# A nanobody against a DUF1249 protein

The target was a DUF1249 domain-containing protein from Gammaproteobacteria, and the sequence used may represent just one domain of it. The binder was a 120-residue nanobody, with three binding loops called CDR1, CDR2 and CDR3.

Target sequence: MLGSGYRLWHGEAPRSFAGLMAVYESNYRRLLVLAPGLDTLEAAVSRVPGCLDLHLRVLERHRYTTLLHLTYYFDEPGGGLRADPDLTIRVYHDARQAEAVACTRPQRGGGEGCTLAGRWRMNRFLEKWLAYCLAQGHGFPPAARPRRARLAAADPAVP

Starting nanobody: EVQLAESGGGLVEPGGSLRLSCAASGRTGGILNMGWGRQAPGKQRELVATIMGNGKTNYVDSVKGRFTISRDNAKNTVYLQMNSLKPEDTAVYYCNAEVPGRGYDFYDSWGQGTQVTVSS

Co-folded model of the target and the binder:
Amino acid sequence: MLGSGYRLWHGEAPRSFAGLMAVYESNYRRLLVLAPGLDTLEAAVSRVPGCLDLHLRVLERHRYTTLLHLTYYFDEPGGGLRADPDLTIRVYHDARQAEAVACTRPQRGGGEGCTLAGRWRMNRFLEKWLAYCLAQGHGFPPAARPRRARLAAADPAVP
Amino acid sequence: EVQLAESGGGLVEPGGSLRLSCAASGRTGGILNMGWGRQAPGKQRELVATIMGNGKTNYVDSVKGRFTISRDNAKNTVYLQMNSLKPEDTAVYYCNAEVPGRGYDFYDSWGQGTQVTVSS
Repeated sequence: MLGSGYRLWHGEAPRSFAGLMAVYESNYRRLLVLAPGLDTLEAAVSRVPGCLDLHLRVLERHRYTTLLHLTYYFDEPGGGLRADPDLTIRVYHDARQAEAVACTRPQRGGGEGCTLAGRWRMNRFLEKWLAYCLAQGHGFPPAARPRRARLAAADPAVP
Repeated sequence: EVQLAESGGGLVEPGGSLRLSCAASGRTGGILNMGWGRQAPGKQRELVATIMGNGKTNYVDSVKGRFTISRDNAKNTVYLQMNSLKPEDTAVYYCNAEVPGRGYDFYDSWGQGTQVTVSS
């Protein structure tokens, strides 16, 4: 809950196609701040003291698009890991858009994720989630760089 | 899944101080944000202070400069130091934790509350 009725206002935000594209553009900008070296990453973990570890893994890389996975992991009873929120994100580099992919199982009838409302909900969640990650100080610099950027990902005011 | 236990409420004279504590237990690994809300008699619950895991804080204007939120991440405990208390601060104070949820949303977990009464 974000206080002051943010949730109610958010529920009345436009569910138009143009509004969804604006969310995709906002998500692209935030994702590039989070992962400025996305073009060379394969897998990385962002660790900020006092915050959940944020995991990024590139699933597919094509000339003009990148598909990646972003999540936290939690231990499961009985072993193994549960990924949550477990988002797959498609980045359209030429369009400068990033979408949380809501319609990933068309052979199962697609479900809510293939509707405008479902795409809207998932991508507004991604927008809020990326904002939290950035406010916490998460970041994924290029994978080959053990550096002061990694020290900056740890809050300098926190030991 | 997340349980929140508040303590530290009580009766205090105007101008006095109290320190509230909230210990989180259960599946605390998913907590993204913690804070305090309050509900005065006959009024809606309002969020008054929040703190992220990295120590970043927010306050509503009515408590800025008087209240301080802090967090001990090792203990999953959040504190609210309330100074210069006014009768208008009289309320039940609730601890809050924001966690990720299914269905592409965040959910709040709230404690049972602790009464703070500011009166002569």

The target's site spanned helical residues from R121 to Q136, strand residues including Y72, F74 and D84, and a loop from V48 to L52. Numbering is sequential along each chain and follows no antibody scheme.

No experiment backs this account: every structure and binding outcome was a computed prediction. A script chose each step's mutations and applied them to the best design so far.

## The three binding loops

Step 1 made G53S in CDR2 and F106Y in CDR3. The starting nanobody could not be placed reliably on the target, so neither old residue had known partners. The pair was predicted to hurt binding and was dropped. The variant's placement was also uncertain, leaving no contacts to explain why.

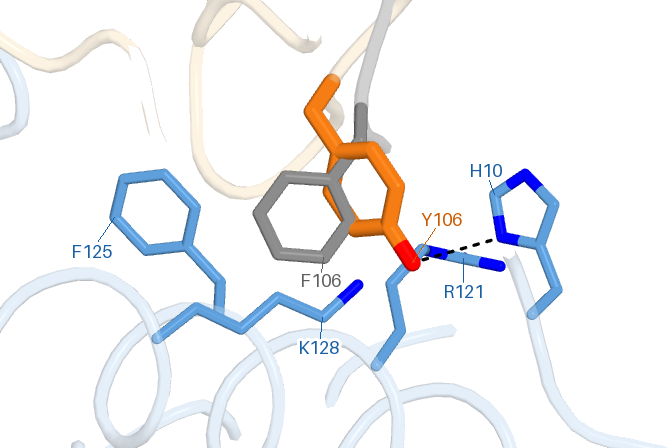
F106Y near target R121, F125 and K128, with the old binder laid onto the new pose; close-ups show old side chains gray, new ones orange and target residues blue. Throughout, dashed lines are the polar contacts of just the one model drawn; some don't hold up in repeat predictions, and the text doesn't count them.

Step 2 combined G30Q and N33K in CDR1 with R102G in CDR3, again at positions without known partners. The binder bearing them outperformed the start in the prediction and became the best design so far. It had a credible pose: Q30 rested on target F74, K33 hydrogen-bonded to target Y132, and the G102 backbone hydrogen-bonded to target D84. Any of these could have helped anchor it.

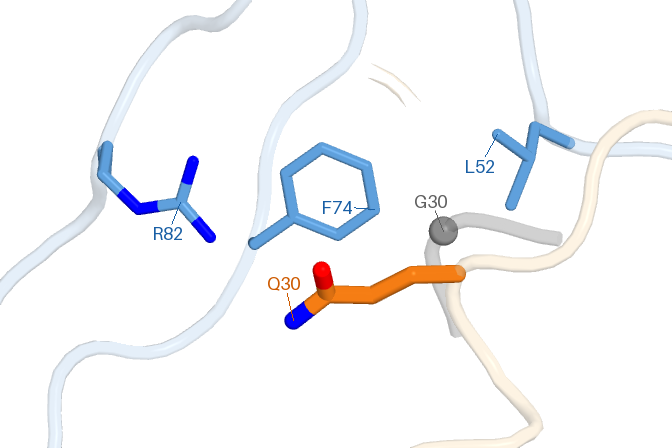
G30Q with target L52, F74 and R82.

## CDR1 and CDR3 around the aromatic residues

Step 3 paired R27F in CDR1 with N96L at the base of CDR3. R27 had sat near the like-charged target R82, while N96 had no stable partner. Incorporating them sharply reduced predicted affinity, and they were discarded. The pose became unreliable, so any relief of charge repulsion was apparently outweighed.

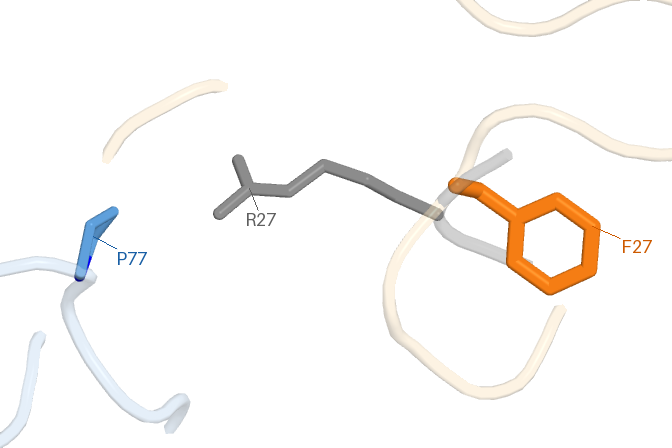
R27F near target P77, with the variant laid onto the earlier pose.

Step 4 made G29S in CDR1, where glycine only grazed target L52 and F74. The change left predicted affinity about the same and was not kept. Serine grazed the same residues, suggesting a peripheral position, and a new salt bridge between binder D105 and target R121 brought no evident benefit.

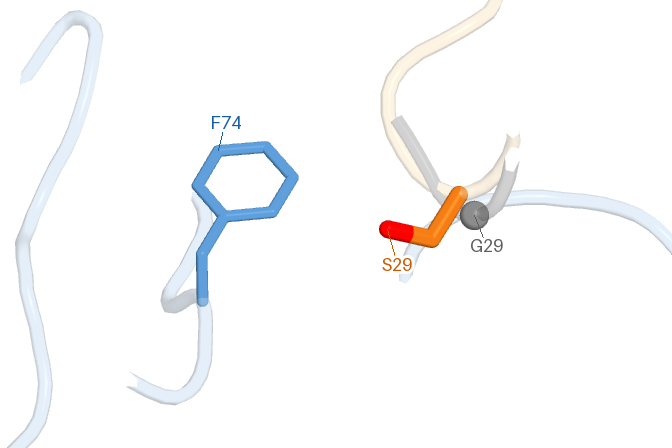
G29S beside target F74.

Step 5 made Q30G/F106Y. Q30 had lain against target F74, and F106 against target F125, K128, W129 and Y132. According to the model, the pair likely diminished binding greatly, and it was dropped. No dependable pose remained. Glycine removed the side chain that met F74, a plausible cost, though the added tyrosine hydroxyl could also have contributed.

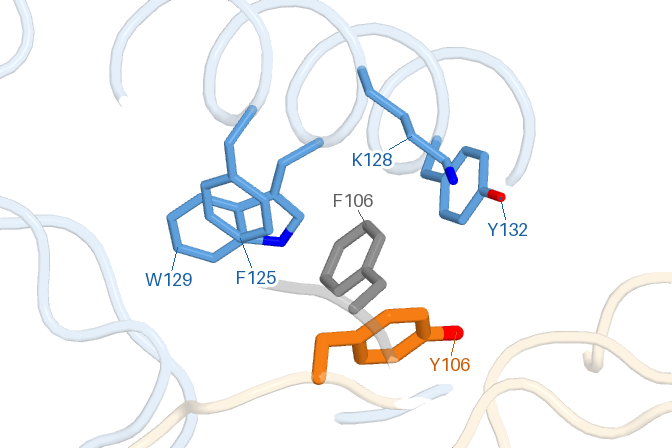
F106Y among target F125, K128, W129 and Y132, with the variant laid onto the earlier pose.

Step 6 made L32D in CDR1 and D108N in CDR3. L32 had nestled against target L52 and Y72, its backbone hydrogen-bonding to target Q136, while D108 touched target W9. In short, the forecast was much worse, and neither was kept. The binder lost its defined placement, perhaps because a short, charged aspartate was costly to bury beside those side chains, though D108N was not tested separately.

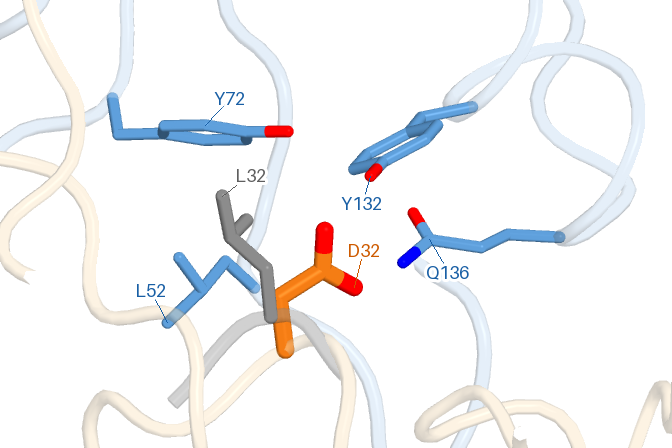
L32D near target L52, Y72, Y132 and Q136, with the variant laid onto the earlier pose.

Step 7 changed CDR3 with N96T/P100G. N96 lacked a lasting contact, and P100 brushed target Y72, F74 and D84. The pair was predicted to hurt binding badly and was set aside. The pose was no longer trustworthy. Glycine may have loosened the loop, or N96 may have supported its shape, since both variants replacing it fared poorly.

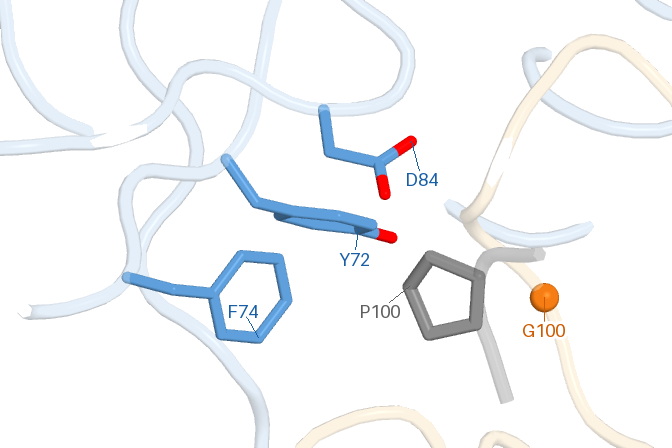
P100G with target Y72, F74 and D84.

Step 8 made Q30A alone, shortening the side chain that lay on target F74. This binder underperformed the best design so far in the prediction and was dropped. Alanine still met F74, and binder R27 now did too. The contacts did not explain the loss, although a longer side chain might cover the ring better.

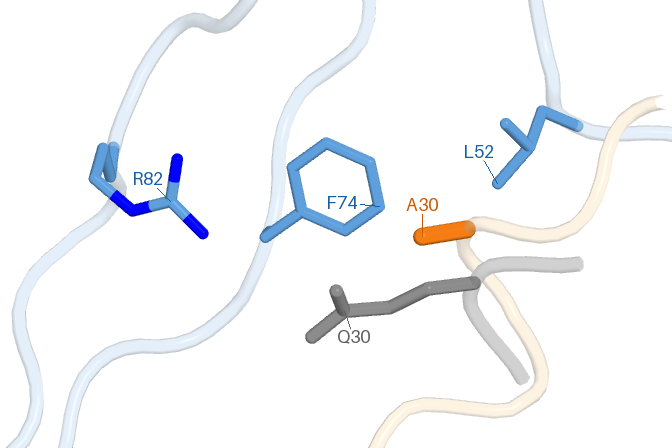
Q30A with target L52, F74 and R82.

## CDR2 at the helix end

Step 9 made N54M in CDR2. N54 had hydrogen-bonded to the backbone of target A135 and Q136 while leaning on Q136. Incorporating methionine greatly reduced predicted affinity, so asparagine stayed. No convincing pose survived. Asparagine's amide can donate hydrogen bonds to the free carbonyls at a helix end, which methionine's side chain cannot.

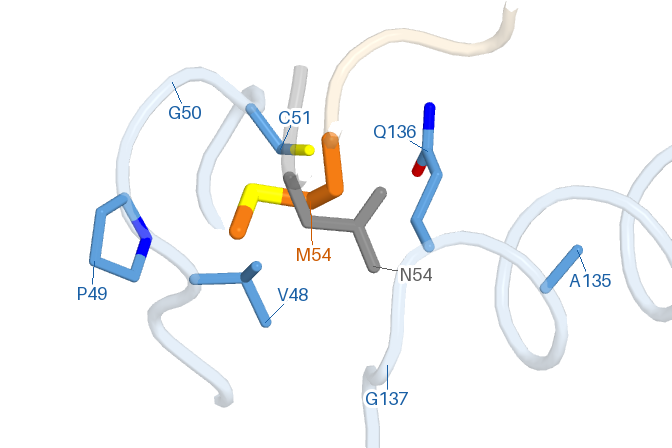
N54M near target P49, A135, Q136 and G137.

Step 10 made G53S/N54W/P100H. G53 had skimmed target P49, G50 and C51, N54 had held the helix end, and P100 had lightly met the strands. Together the changes steeply decreased expected affinity and were discarded. The placement became uncertain. Losing N54 could have sufficed, given step 9, so little was learned about the other two.

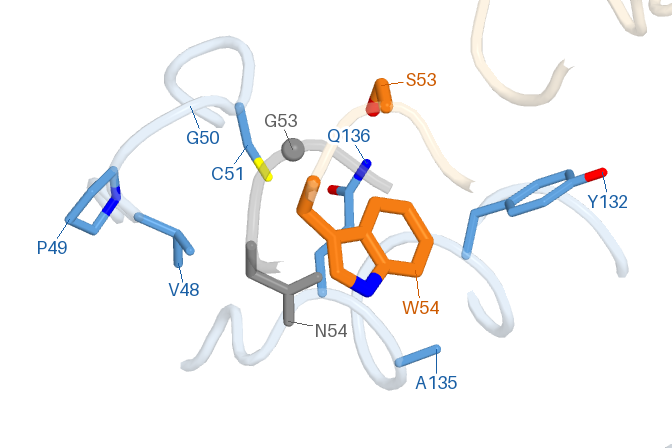
N54W and G53S near target P49, G50, C51, A135 and Q136.

Step 11 made L32W/N54M/P100I, replacing residues that had contacted target L52 and Y72, the helix end, and the strands, respectively. The model indicated a likely severe loss of binding, and the set was dropped. Again the binder could not be placed. Because N54M alone had done as much, W32 and I100 could not be judged.

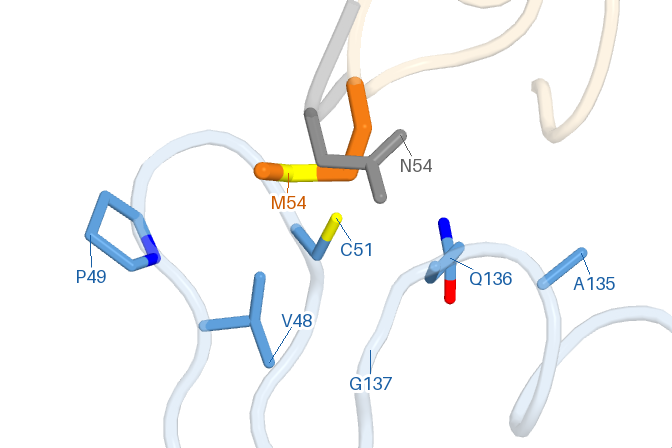
N54M with target V48, P49, C51, A135 and Q136.

## Between the strands and the helix

Step 12 made P100M alone, where proline had only brushed target Y72, F74 and D84. In a word, the prediction was better, and the mutation was carried forward. M100 settled against target Y72, F125 and W129. The binder's G103 backbone gained a hydrogen bond to target R121, while L32 lost its bond to Q136. A long, flexible hydrophobic side chain probably filled space among the rings that proline could not reach.

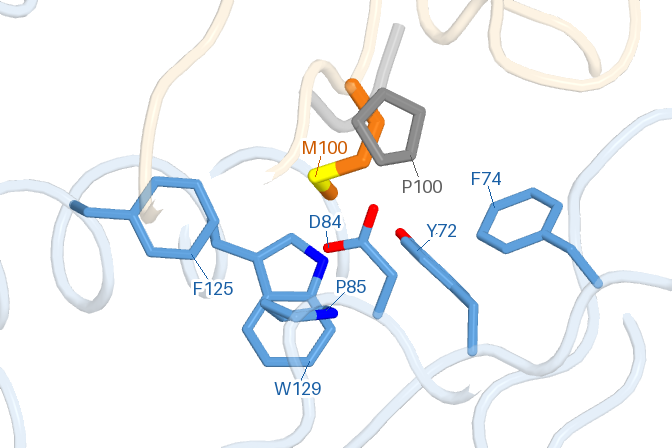
P100M among target Y72, F74, F125 and W129.

Step 13 made D105L/F106Y in CDR3. D105 had marginal contact with target R121 and F125, and F106 lay against F125, K128, W129 and Y132. The pair was predicted to leave binding about unchanged and was not kept. L105 stayed marginal, while Y106 hydrogen-bonded to the backbone of target F125 and W129 but packed against less of the helix. Binder M100 shifted from W129 toward F74, D84 and P85. Gains and losses seemed to cancel, so tyrosine at 106 was tolerable in this setting.

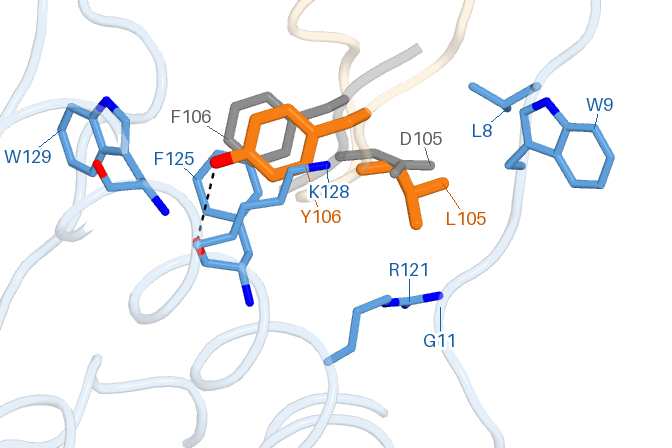
F106Y and D105L near target R121, F125, K128 and W129.

Step 14 made G29S/L32K in CDR1. G29 had grazed target L52 and F74, and L32 rested on target Y72. This binder outperformed the best design so far in the model and replaced it. The pose shifted: K32 hydrogen-bonded to Y72 and lay against Y72 and Y132, while S29 remained peripheral. Binder Q30 and Y104 gained hydrogen bonds to the backbone of target D84 and D86, respectively. Lysine offers a greasy stem with a polar tip, which suits tyrosines. It was the likelier contributor, since G29S had been neutral in an earlier background.

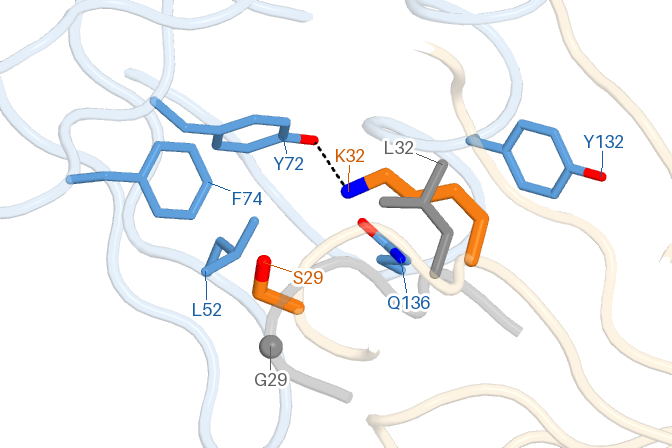
L32K and G29S with target L52, Y72, F74, Y132 and Q136.

## The margins of the site

Step 15 made Y104N in CDR3. Y104 had fitted against target P85, L87, M122 and F125 and hydrogen-bonded to the D86 backbone. Incorporating asparagine sharply reduced predicted affinity, so tyrosine stayed. N104 retained only F125, and binder Q30 lost its bond to D84. The small polar residue probably left this hydrophobic patch unfilled.

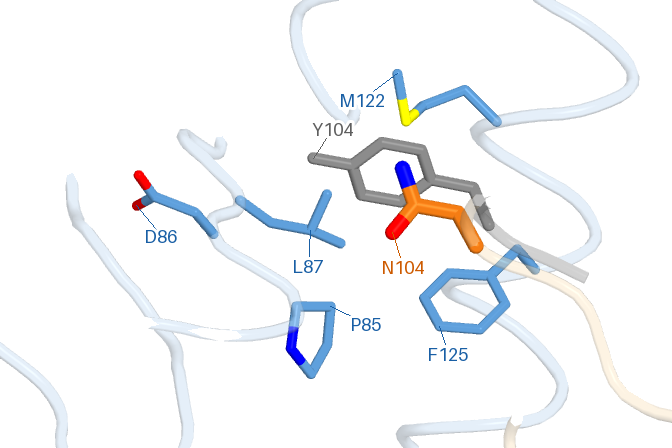
Y104N with target P85, D86, L87, M122 and F125.

Step 16 made N54Q, at the CDR2 residue bonded to the backbone of target A135 and Q136. The change greatly decreased modelled affinity and was dropped. No reliable pose remained. Glutamine keeps the amide but adds a carbon, suggesting that this position needed asparagine's geometry as well as its chemistry.

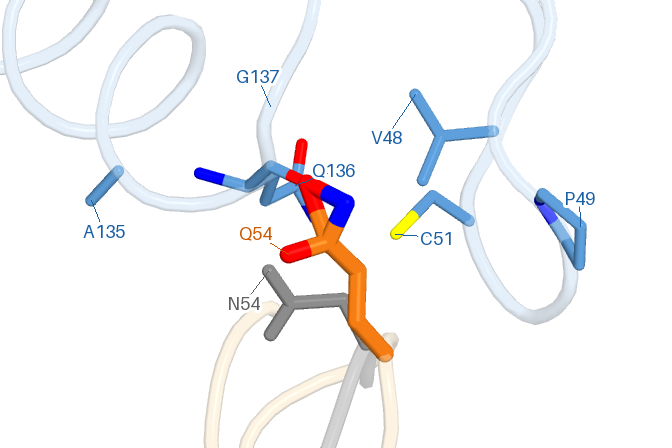
N54Q near target P49, A135, Q136 and G137.

Step 17 made Q30R/D105Y. Q30 had covered target F74 and bonded to the D84 backbone, while D105 scarcely met target F125. By the model's account, the pair likely enhanced binding, and both were carried forward. R30 stayed on F74 and formed a salt bridge with D84, whereas Y105 remained marginal. Among other shifts, the binder's K32 backbone bonded to Q136, and binder E98 lost a salt bridge with target K128. Arginine's combination of packing and charge offered a plausible explanation, though neither mutation was isolated.

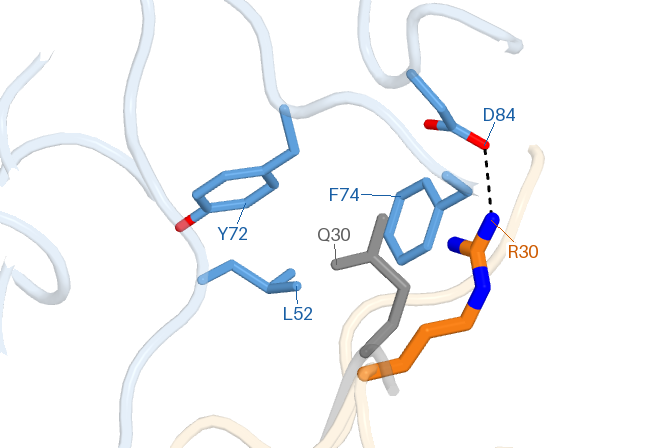
Q30R with target L52, Y72, F74 and D84.

Step 18 made G53E/Y105H/F106Y. G53 had skimmed target P49, G50 and C51, Y105 had grazed F125, and F106 lay along the helix. Summed up, the prediction was far worse, and the set was discarded. The binder had no credible placement. Glutamate may have crowded the target loop, but position 53 was never changed alone.

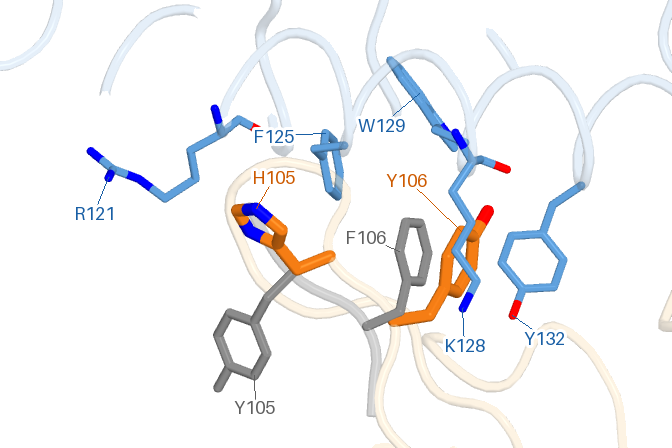
F106Y and Y105H near target R121, F125, K128, W129 and Y132, with the variant laid onto the earlier pose.

## The whole interface

The best design overall came from step 17 and carried G29S/G30R/L32K/N33K/P100M/R102G/D105Y. It had a confidently modelled interface and was predicted to bind far better than the start.

Final nanobody: EVQLAESGGGLVEPGGSLRLSCAASGRTSRIKKMGWGRQAPGKQRELVATIMGNGKTNYVDSVKGRFTISRDNAKNTVYLQMNSLKPEDTAVYYCNAEVMGGGYYFYDSWGQGTQVTVSS

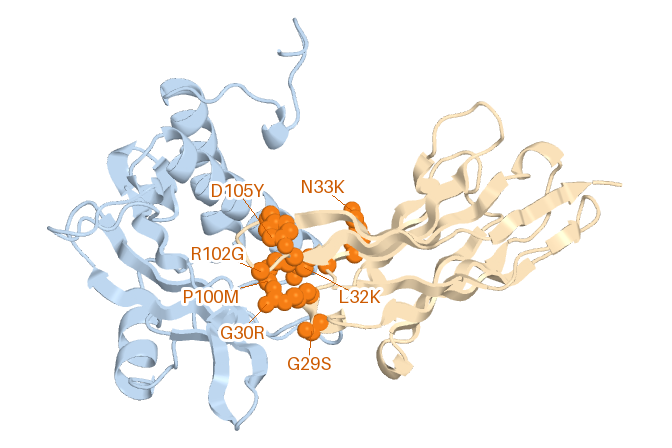
The final complex, with the target pale blue, the binder pale orange and side chains that differ from the start as orange spheres.

The predictions favored large hydrophobic side chains in CDR3: M100 against target Y72, F74, P85 and F125; Y104 against P85, L87, M122 and F125; and F106 against F125, K128, W129 and Y132. In CDR1 they favored long, positively charged residues, with R30 spanning target F74 and D84, and K32 meeting Y72 and Y132. Binder E98 also hydrogen-bonded to target Y132, and binder M52 and N54 held the helix end around Q136.

The clearest changes to avoid were replacing N54, even with glutamine, and putting a small polar residue at 104 or alanine at 30. Aspartate at 32 and substitutions at G53 or N96 were also disfavored, though only in combination with other mutations.